# Reading a binder interface, one swap at a time: Single-stranded DNA-binding protein

Target, Single-stranded DNA-binding protein: MIKLQFIGYLGRDVVRKEVNGNVVLNFPVAVNERFRNREGVLEERTTWVDCSLWNREVMAAHLHQGTLVYVEGGPRVEGYITRTDQPAAAIRLRVYHMQLLSRKDEERRRPAPVEVPAVPEQELVEEQPADDLPF

Starting binder, a minibinder: GDDDDEGVERRFYRLRVRDSKGKRYILYIVLVYDKNEKVLDIPLALDGYPKDIEIDFPPSVSEKEVYREAKKRAKAAIKELLKKAQ

A model of the two together, with the target as the first chain:
């Protein structure tokens, strides 16, 4: 089995579709990375992952452009030809597990671990120098 | 699928942190512990810029020791990210 895990932002609002009586939520996630190249120069790279979440319709209300998520899922790479006749590829992901992370407004009201409370969340609210962070 | 997640524990943290110059950041921390393989992954994102940390534990390590080491490693990674953000 191949499984990806990553943290990224939704690139746009979720698209809800119904297929043979099942609800699928489709949303692209941008994974932004910073790294230094061979010359020591800081570079940024964005990897796009096209996510599909099945039979979890209630999540649609939380999946908007700019939402930060943690995602785990089964990947598949699909090749295609662009409108300019160029070969391209897309990472498609069937979501197995996800967690909403960026809830600035909602976190003030409801900083919840969502539908998978296997491990209790610890409360973390402190402005400290990094070497003094409370855990 | 879900059958592959048996023995996997997940914890999620959100921290508000500052660098030495007082600039503020939000750090998201995920601890993913596979009890069967004794492997801990620590996906991090500083204001949405992800980073991963992986820790292998010997079979005799207790769960309490796993989470203590994970917090230590996450704290160290936070310091490195804040230095690079300057």
């Amino acid at each position: 089995m191949i499984k990806l895990q990553f943290i990224g932002y939704l690139g746009r609002d979720v698209v809800r579709k119904e297929v043979n009586g099942n609800v699928v939520l489709n949303f692209p996630v941008a994974v932004n990375e910073r790294f230094r190249n061979r010359e020591g120069v800081l570079e940024e790279r964005t990897t796009w992952v096209d996510c599909s979440l099945w039979n979890r319709e209630v999540m649609a209300a939380h999946l908007h452009q700019g939402t930060l998520v943690y995602v785990e899922g089964g990947p598949r790479v699909e090749g295609y030809i662009t409108r300019t006749d160029q070969p391209a590829a897309a990472i498609r992901l069937r979501v197995y597990h996800m967690q909403l992370l960026s809830r600035k407004d909602e976190e003030r009201r409801r900083p919840a671990p969502v539908e998978v409370p296997a491990v209790p969340e610890q409360e973390l609210v402190e402005e400290q120098p990094a070497d003094d962070l409370p855990f | 699928g879900d059958d592959d997640d048996e023995g996997v524990e997940r914890r999620f943290y959100r921290l508000r942190v500052r660098d030495s110059k007082g600039k503020r950041y939000i750090l998201y921390i995920v601890l993913v512990y596979d009890k069967n393989e004794k492997v801990l992954d620590i996906p991090l994102a500083l204001d949405g810029y992800p980073k991963d940390i992986e820790i292998d534990f010997p079979p005799s390590v207790s769960e309490k020791e796993v989470y203590r080491e994970a917090k230590k490693r996450a704290k160290a990674a936070i310091k490195e990210l804040l230095k690079k953000a300057q």

No laboratory measurements lie behind this guide; structures and binding effects alike are computational predictions.

## Strand 4 and its partners

Trial 1. The starting design is the first parent. Its Tyr49, on strand 4, packs against the target's Asn32, Arg34 and Glu44 and hydrogen-bonds to Arg34. Does Tyr49→Phe reduce the binder's affinity for the target?

Prediction: Yes, it is predicted to reduce it, so the parent stays. The model cannot place Phe49 with confidence. A likely reason is the lost hydroxyl, since Phe keeps the ring but cannot hydrogen-bond through its side chain.

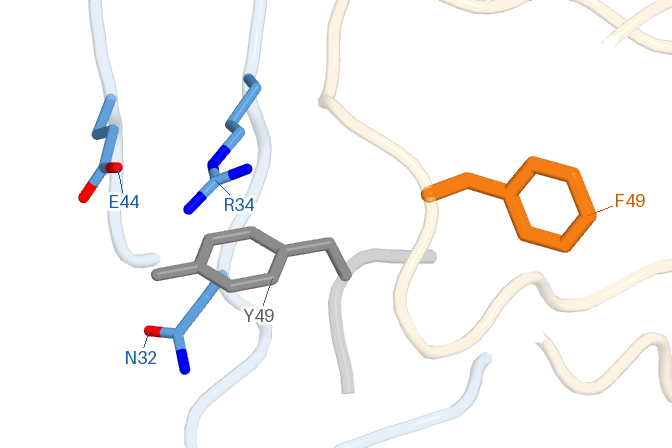
Tyr49→Phe near target residues Asn32, Arg34 and Glu44, laid onto the earlier design's pose, with the old side chain gray, the new one orange and the target blue. Throughout, dashed lines are the polar contacts of just the one model drawn; the text follows the consensus of the predictions, so the two can differ.

Trial 2. Please excuse the basic question, but what does Arg18→Lys + Tyr49→Trp + Ile78→Arg do to affinity for the target? In the parent, Arg18 on strand 1 pairs backbone to backbone with the target's Gln128 and Ala130, Tyr49 has the contacts just described, and Ile78 on helix 1 packs on Leu133.

Prediction: Lowers it a great deal, by the model's estimate, and the parent stays. None of the new side chains has a reliable position. Putting a charge where Ile78 met greasy Leu133 may hurt, but the three swaps cannot be separated.

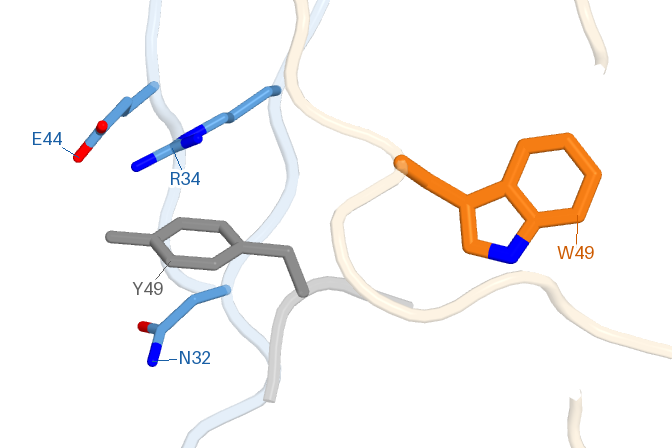
Tyr49→Trp near target residues Asn32, Arg34 and Glu44, laid onto the earlier design's pose.

Trial 3. How does Phe12→Tyr + Asp41→Gly + Lys75→Arg look for binding? Phe12 on strand 1 packs on the target's Tyr70 and Gln99. Asp41 on strand 3 hydrogen-bonds to Gln5. Lys75 on helix 1 packs on Asp131 and Leu133, and its side chain hydrogen-bonds to Asp131's backbone.

Prediction: Poor; binding is expected to deteriorate sharply, and the parent is kept. The new contacts are unresolved. Gly41 has no side chain with which to replace Asp41's hydrogen bond, which may contribute, though the blame is shared.

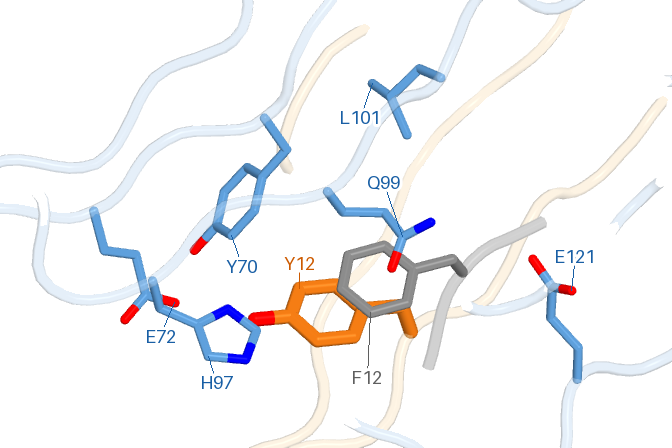
Phe12→Tyr near target residues Tyr70, His97 and Gln99, laid onto the earlier design's pose.

## The end of helix 1, and strand 4

Trial 4. Sort Lys84→Leu into one of three bins: stronger binder, weaker binder, or no change. Lys84 lies near the end of helix 1 and has no steady contact with the target.

Prediction: Stronger binder, by a large predicted margin; this design becomes the parent. Leu84 now packs on the target's Arg34, Phe35, Arg36 and Leu42. Probably a greasy side chain suits Phe35 and Leu42 better than a lysine, whose charge also matches that of the two arginines. Two hydrogen bonds disappear elsewhere: Arg18's backbone pairing with Gln128, and Tyr49's bond to Arg34.

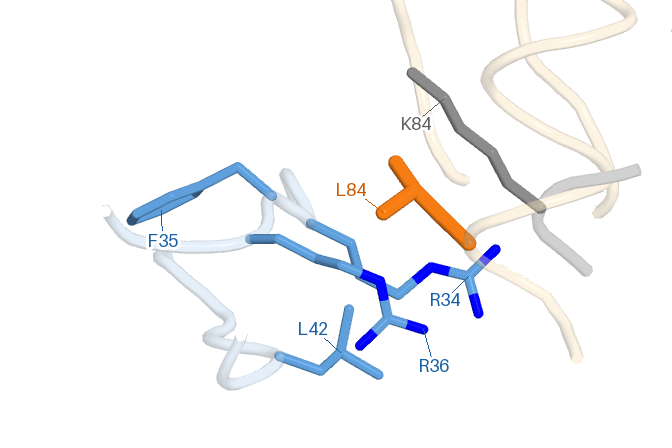
Lys84→Leu near target residues Arg34, Phe35, Arg36 and Leu42.

Trial 5. Tyr49 still packs on Asn32, Arg34 and Glu44 in the new parent, but now hydrogen-bonds to Glu44. Is Tyr49→Phe expected to increase the affinity of the binder for the target?

Prediction: No; a large decrease is expected, and the parent stands. Phe49's placement is again uncertain. As this swap is made alone, the loss belongs to it, and the missing hydroxyl remains the likeliest reason.

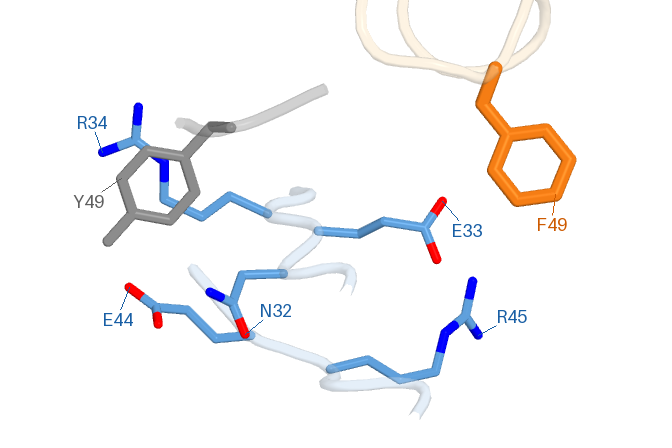
Tyr49→Phe near target residues Asn32, Arg34 and Glu44, laid onto the earlier design's pose.

Trial 6. Does Tyr49→Phe + Ser60→Asp + Lys75→Arg reduce the binder's affinity for the target? Tyr49 is as in trial 5, Ser60 sits in a loop without steady target contact, and Lys75 packs on Asp131 and hydrogen-bonds through its side chain to that residue's backbone.

Prediction: Yes, a large reduction is predicted, and the parent remains. No new contact can be read with confidence. Tyr49→Phe alone would be enough to account for a loss, so the other two swaps stay unjudged.

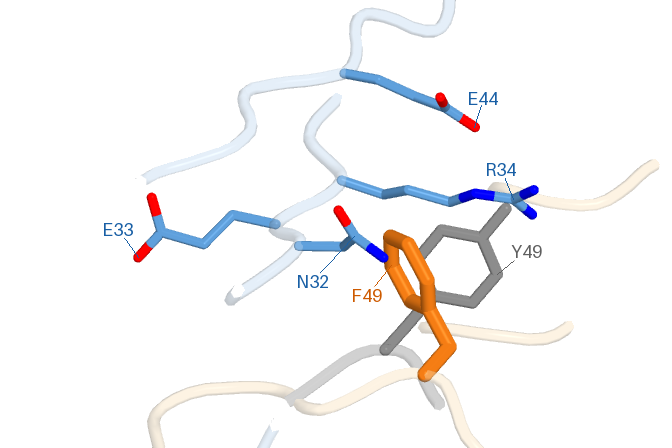
Tyr49→Phe near target residues Asn32, Arg34 and Glu44.

## Strands 1 and 3

Trial 7. Please excuse the basic question, but what does Leu15→Ser do to affinity for the target? Leu15, on strand 1, packs on the target's Pro134.

Prediction: Reduces it, with a large predicted drop, so the parent is unchanged. Ser15 has no dependable placement. The probable reason is that a small polar side chain offers Pro134 much less greasy surface than leucine.

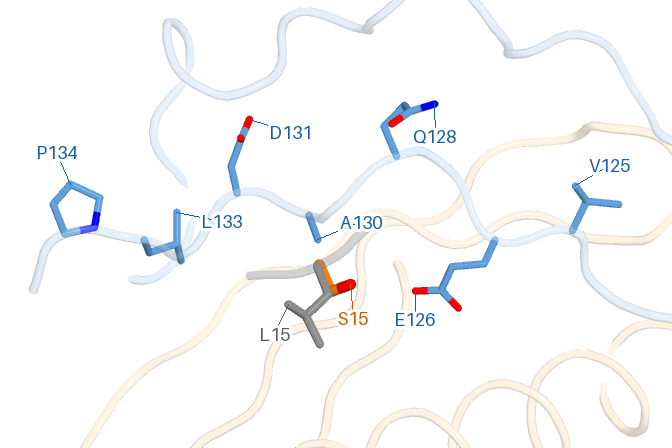
Leu15→Ser near target residues Val125, Leu133 and Pro134.

Trial 8. How does Ala45→Met look for binding? Ala45, on strand 3, packs on the target's Ile7.

Prediction: Poor; binding is predicted to fall steeply, and the parent holds. Met45 cannot be positioned reliably, so the contacts do not explain why a longer greasy side chain should fail beside Ile7.

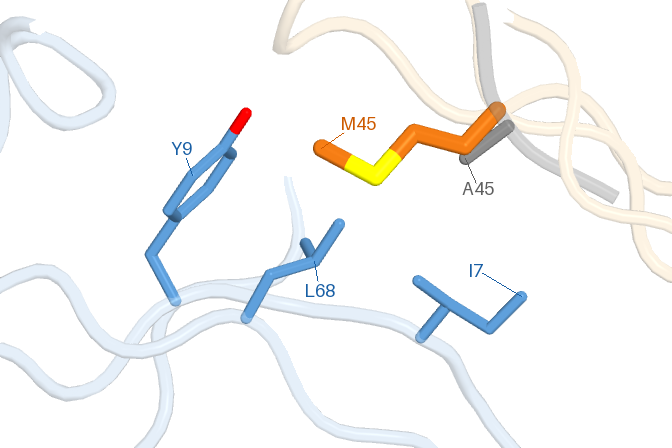
Ala45→Met near target residues Ile7, Tyr9 and Leu68.

Trial 9. Sort Asp5→Glu + Asp41→Asn + Pro43→Leu into one of three bins: stronger binder, weaker binder, or no change. Asp5, in a loop, only grazes His97. Asp41 packs on Gln5 and hydrogen-bonds to it. Pro43, on strand 3, packs on Ile7 and Tyr70.

Prediction: Stronger binder, by a plain predicted margin, and all three swaps pass into the new parent. Leu43 keeps Ile7 and Tyr70 and adds Gln5 and Phe6; Asn41 keeps the packing on Gln5 but not the hydrogen bond; Glu5 touches nothing steadily. Leucine's larger greasy reach is a plausible reason, though no trial isolates it. Leu84 meanwhile keeps Phe35 but loses Arg34 and Leu42.

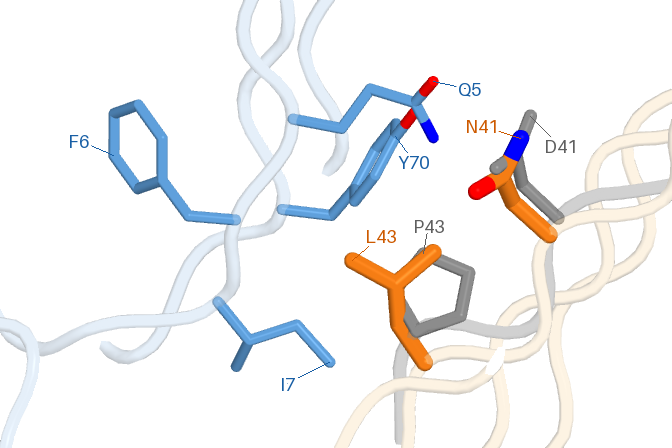
Pro43→Leu and Asp41→Asn near target residues Gln5, Phe6, Ile7 and Tyr70.

Trial 10. Is Phe12→Tyr + Ala45→Leu + Tyr49→Phe expected to increase the affinity of the binder for the target? Phe12 packs on Tyr70 and Gln99, Ala45 on Ile7, and Tyr49 on Asn32, Arg34 and Glu44, with a hydrogen bond to Glu44.

Prediction: No; roughly no change is expected, and the parent stays. Tyr12 gains a hydrogen bond to His97, and Leu45 reaches Tyr9 and Leu68 as well as Ile7, while Phe49 keeps only Arg34. Gains at some positions may offset losses at others.

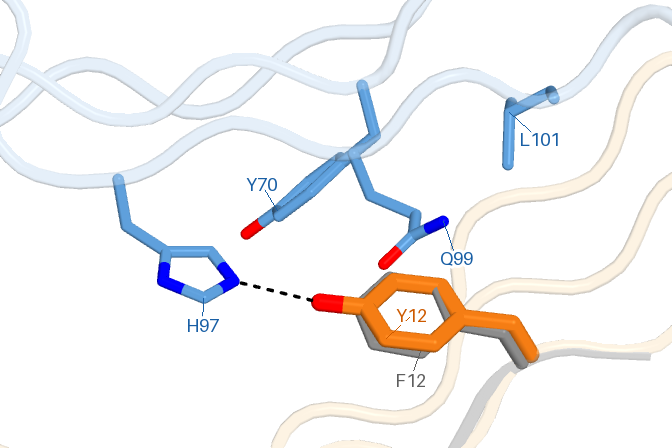
Phe12→Tyr near target residues Tyr70, His97, Gln99 and Leu101.

## Strand 3, strand 1 and the helix face

Trial 11. Does Leu43→Ala + Leu44→Lys + Lys71→Ser reduce the binder's affinity for the target? Leu43 packs on Gln5, Phe6, Ile7 and Tyr70, and Leu44 brushes Ile7. Lys71, on helix 1, packs on Leu133 and Phe135, and its side chain hydrogen-bonds to Phe135's backbone.

Prediction: Yes, and the predicted reduction is large; the parent is retained. The replacements lack a trustworthy pose. Alanine's smaller greasy surface at position 43 may matter, but the swaps share the result.

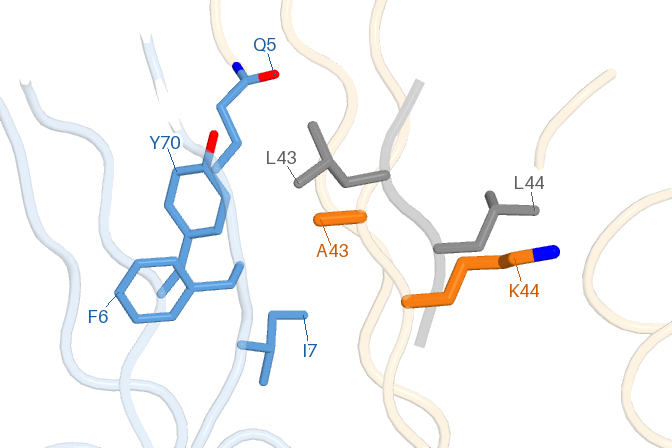
Leu43→Ala and Leu44→Lys near target residues Gln5, Phe6, Ile7 and Tyr70.

Trial 12. Please excuse the basic question, but what does Arg14→Lys + Leu43→Ile + Ala45→Leu do to affinity for the target? Arg14, on strand 1, forms a salt bridge with the target's Glu106 and packs on Leu124 and Arg103, despite sharing a positive charge with the latter. Leu43 and Ala45 are as before.

Prediction: Reduces it, by a plain predicted amount, and the parent stays. Lys14 merely grazes Glu123 and Leu124. Ile43 loses Phe6, while Leu45 adds Leu68. Tyr28 also drops its hydrogen bond to Glu106, so the weaker hold on that acid is a possible reason.

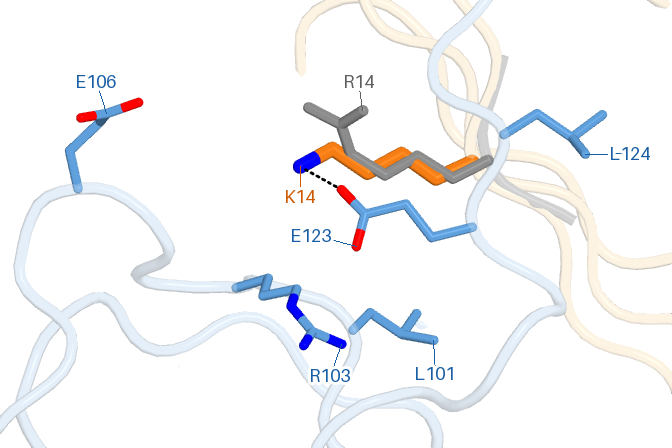
Arg14→Lys near target residues Arg103, Glu106, Glu123 and Leu124.

Trial 13. How does Arg24→Lys + Lys71→Tyr + Ala74→Met look for binding? Arg24, on strand 2, skims Glu127. Lys71 holds Leu133 and Phe135 as in trial 11, and Ala74 lightly meets the same two residues.

Prediction: Poor; a large deterioration is predicted, and the parent is kept. The binder shifts its pose, and none of the three new side chains finds a steady contact. Bulk on the helix face may disturb the fit, but the swaps are not separable.

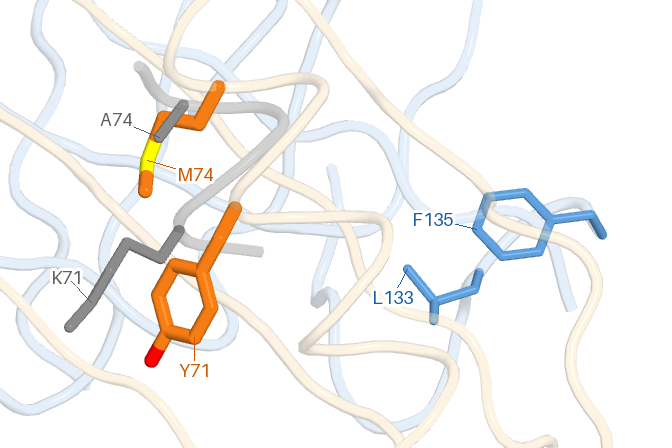
Lys71→Tyr and Ala74→Met near target residues Leu133 and Phe135.

## Strand 1 charges and the surrounding surface

Trial 14. Sort Arg14→Ala into one of three bins: stronger binder, weaker binder, or no change. Arg14 has the contacts given in trial 12.

Prediction: Weaker binder, by a large predicted margin; the parent survives. Ala14 packs on Val119 instead. Losing the charge that pairs with Glu106 is the likely reason. Tyr28 and Tyr49 also lose their hydrogen bonds to Glu106 and Glu44.

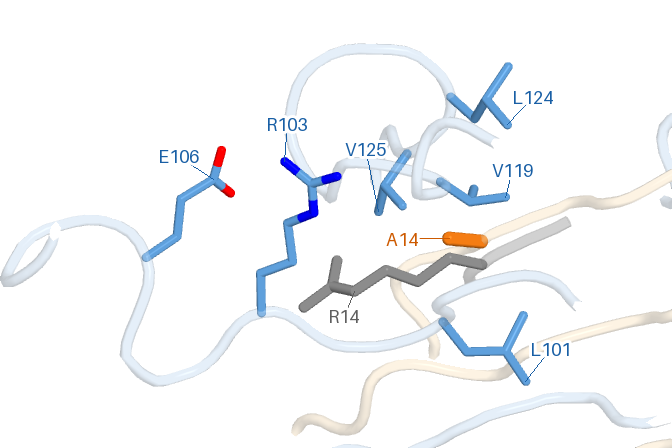
Arg14→Ala near target residues Arg103, Glu106, Val119 and Leu124.

Trial 15. Is Val61→Thr expected to increase the affinity of the binder for the target? Val61 is a loop residue with no steady target contact.

Prediction: No; essentially no change is expected, and the parent stays. Thr61 makes no steady contact either, which fits the flat result.

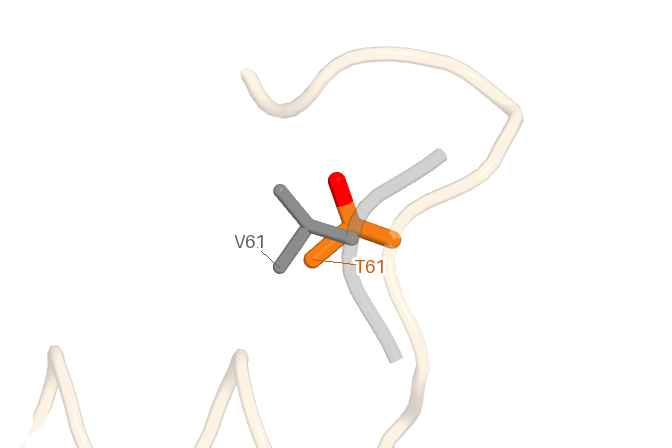
Val61→Thr, with no target residue close enough to be drawn.

Trial 16. Does Tyr13→Arg + Arg24→Lys + Val30→Phe reduce the binder's affinity for the target? Tyr13, on strand 1, packs on Glu123, Pro134 and Phe135. Arg24 skims Glu127, and Val30 on strand 2 packs on Ile7 and Tyr70.

Prediction: Yes, a large reduction is predicted, and the parent holds. Arg13 keeps Pro134, adding a side-chain hydrogen bond to its backbone, but loses Glu123 and Phe135. Lys24 gains a salt bridge with Glu127, and Phe30 adds Gln99 and Leu101. Losing Tyr13's aromatic contact with Phe135 may outweigh these gains, though the set cannot prove it.

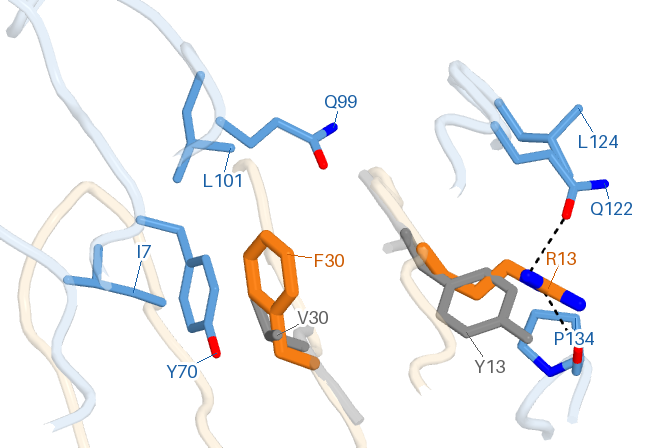
Val30→Phe and Tyr13→Arg near target residues Ile7, Tyr70, Leu101 and Pro134.

Trial 17. Please excuse the basic question, but what does Arg14→Phe + Leu15→Lys + Leu84→Tyr do to affinity for the target? Arg14 bridges to Glu106, Leu15 packs on Val125 and Pro134, and Leu84 packs on Phe35.

Prediction: Reduces it, plainly, in the model's ranking; the parent remains. Phe14 only grazes Pro134. Lys15 packs on Asp132 and bonds through its side chain to the backbones of Pro129 and Asp132. Tyr84 trades Phe35 for Arg36 and Leu42. The lost charge pair with Glu106 is one likely cause among three swaps.

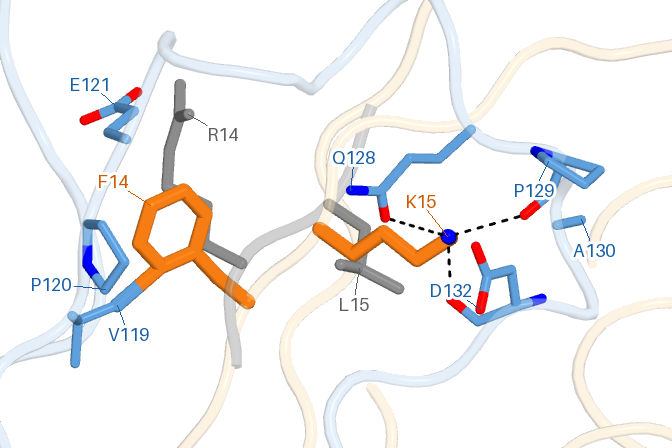
Arg14→Phe and Leu15→Lys near target residues Val119, Pro129 and Asp132.

Trial 18. How does Arg16→Asp + Tyr28→Trp + Val30→Met look for binding? Arg16, on strand 1, pairs backbone to backbone with Gln128. Tyr28, on strand 2, packs on Leu68, Leu101 and Ser102 and hydrogen-bonds to Glu106. Val30 packs on Ile7 and Tyr70.

Prediction: Poor; binding is expected to drop heavily, and the parent stays. Asp16 has no steady contact, Trp28 keeps only Leu101, and Met30 holds both of valine's partners. Tyr28's lost hydrogen bond to Glu106 may contribute, alongside the reversed charge at position 16.

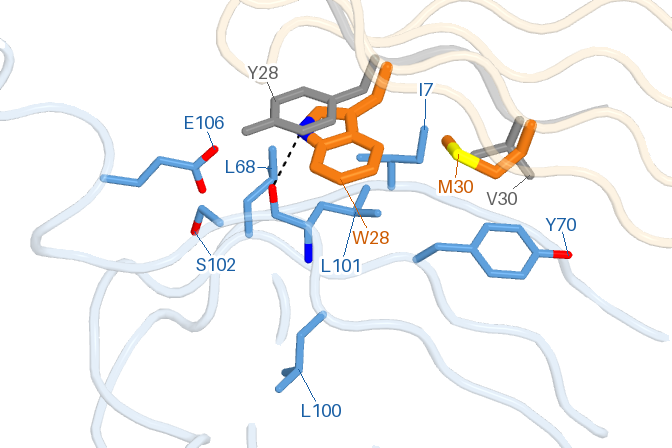
Tyr28→Trp and Val30→Met near target residues Ile7, Leu68, Leu101 and Glu106.

## The final design and what this target wants from a binder

The best design is the parent set in trial 9. It carries Asp5→Glu, Asp41→Asn, Pro43→Leu and Lys84→Leu, and is predicted to bind far better than the start.

Final binder: GDDDEEGVERRFYRLRVRDSKGKRYILYIVLVYDKNEKVLNILLALDGYPKDIEIDFPPSVSEKEVYREAKKRAKAAIKELLKLAQ

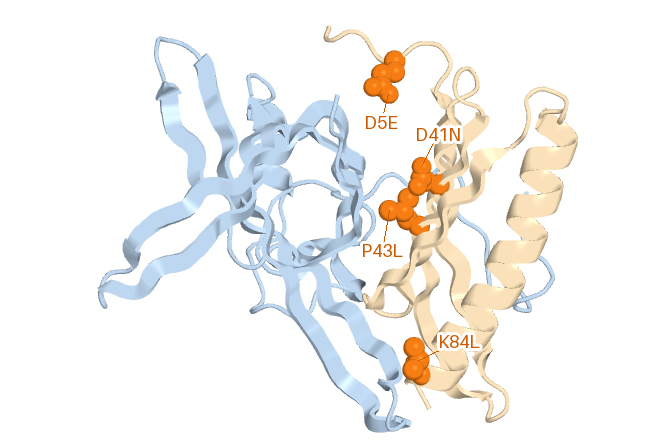
The whole final complex, target pale blue and binder pale orange, with side chains that differ from the start as orange spheres.

The predictions favor greasy side chains where the target is greasy. Leu84 against Phe35 has the clearest support, since that swap was made alone. Leu15, beside Val125 and Pro134, should also stay greasy: serine alone is predicted to be much worse. Leu43, over Phe6, Ile7 and Tyr70, looks useful, but every swap there came in company.

They also favor exact polar partners. Position 14 wants arginine to pair with Glu106; alanine alone is predicted to cost much, and lysine and phenylalanine both appear in sets predicted to be weaker. Position 49 wants tyrosine, an aromatic ring with a hydroxyl, near Arg34 and Glu44. Phenylalanine alone is predicted to be worse in two parents, although one combined set containing it breaks even.

Position 45 calls for caution: methionine alone does badly in the predictions, while leucine appears in one neutral set and one weaker one. Tyr13, Tyr28 and Lys71 make contacts worth keeping, but their swaps were never tested alone. What to avoid, then, is trimming greasy contacts, removing the charge facing Glu106, or assuming that more contacts must mean a better predicted affinity.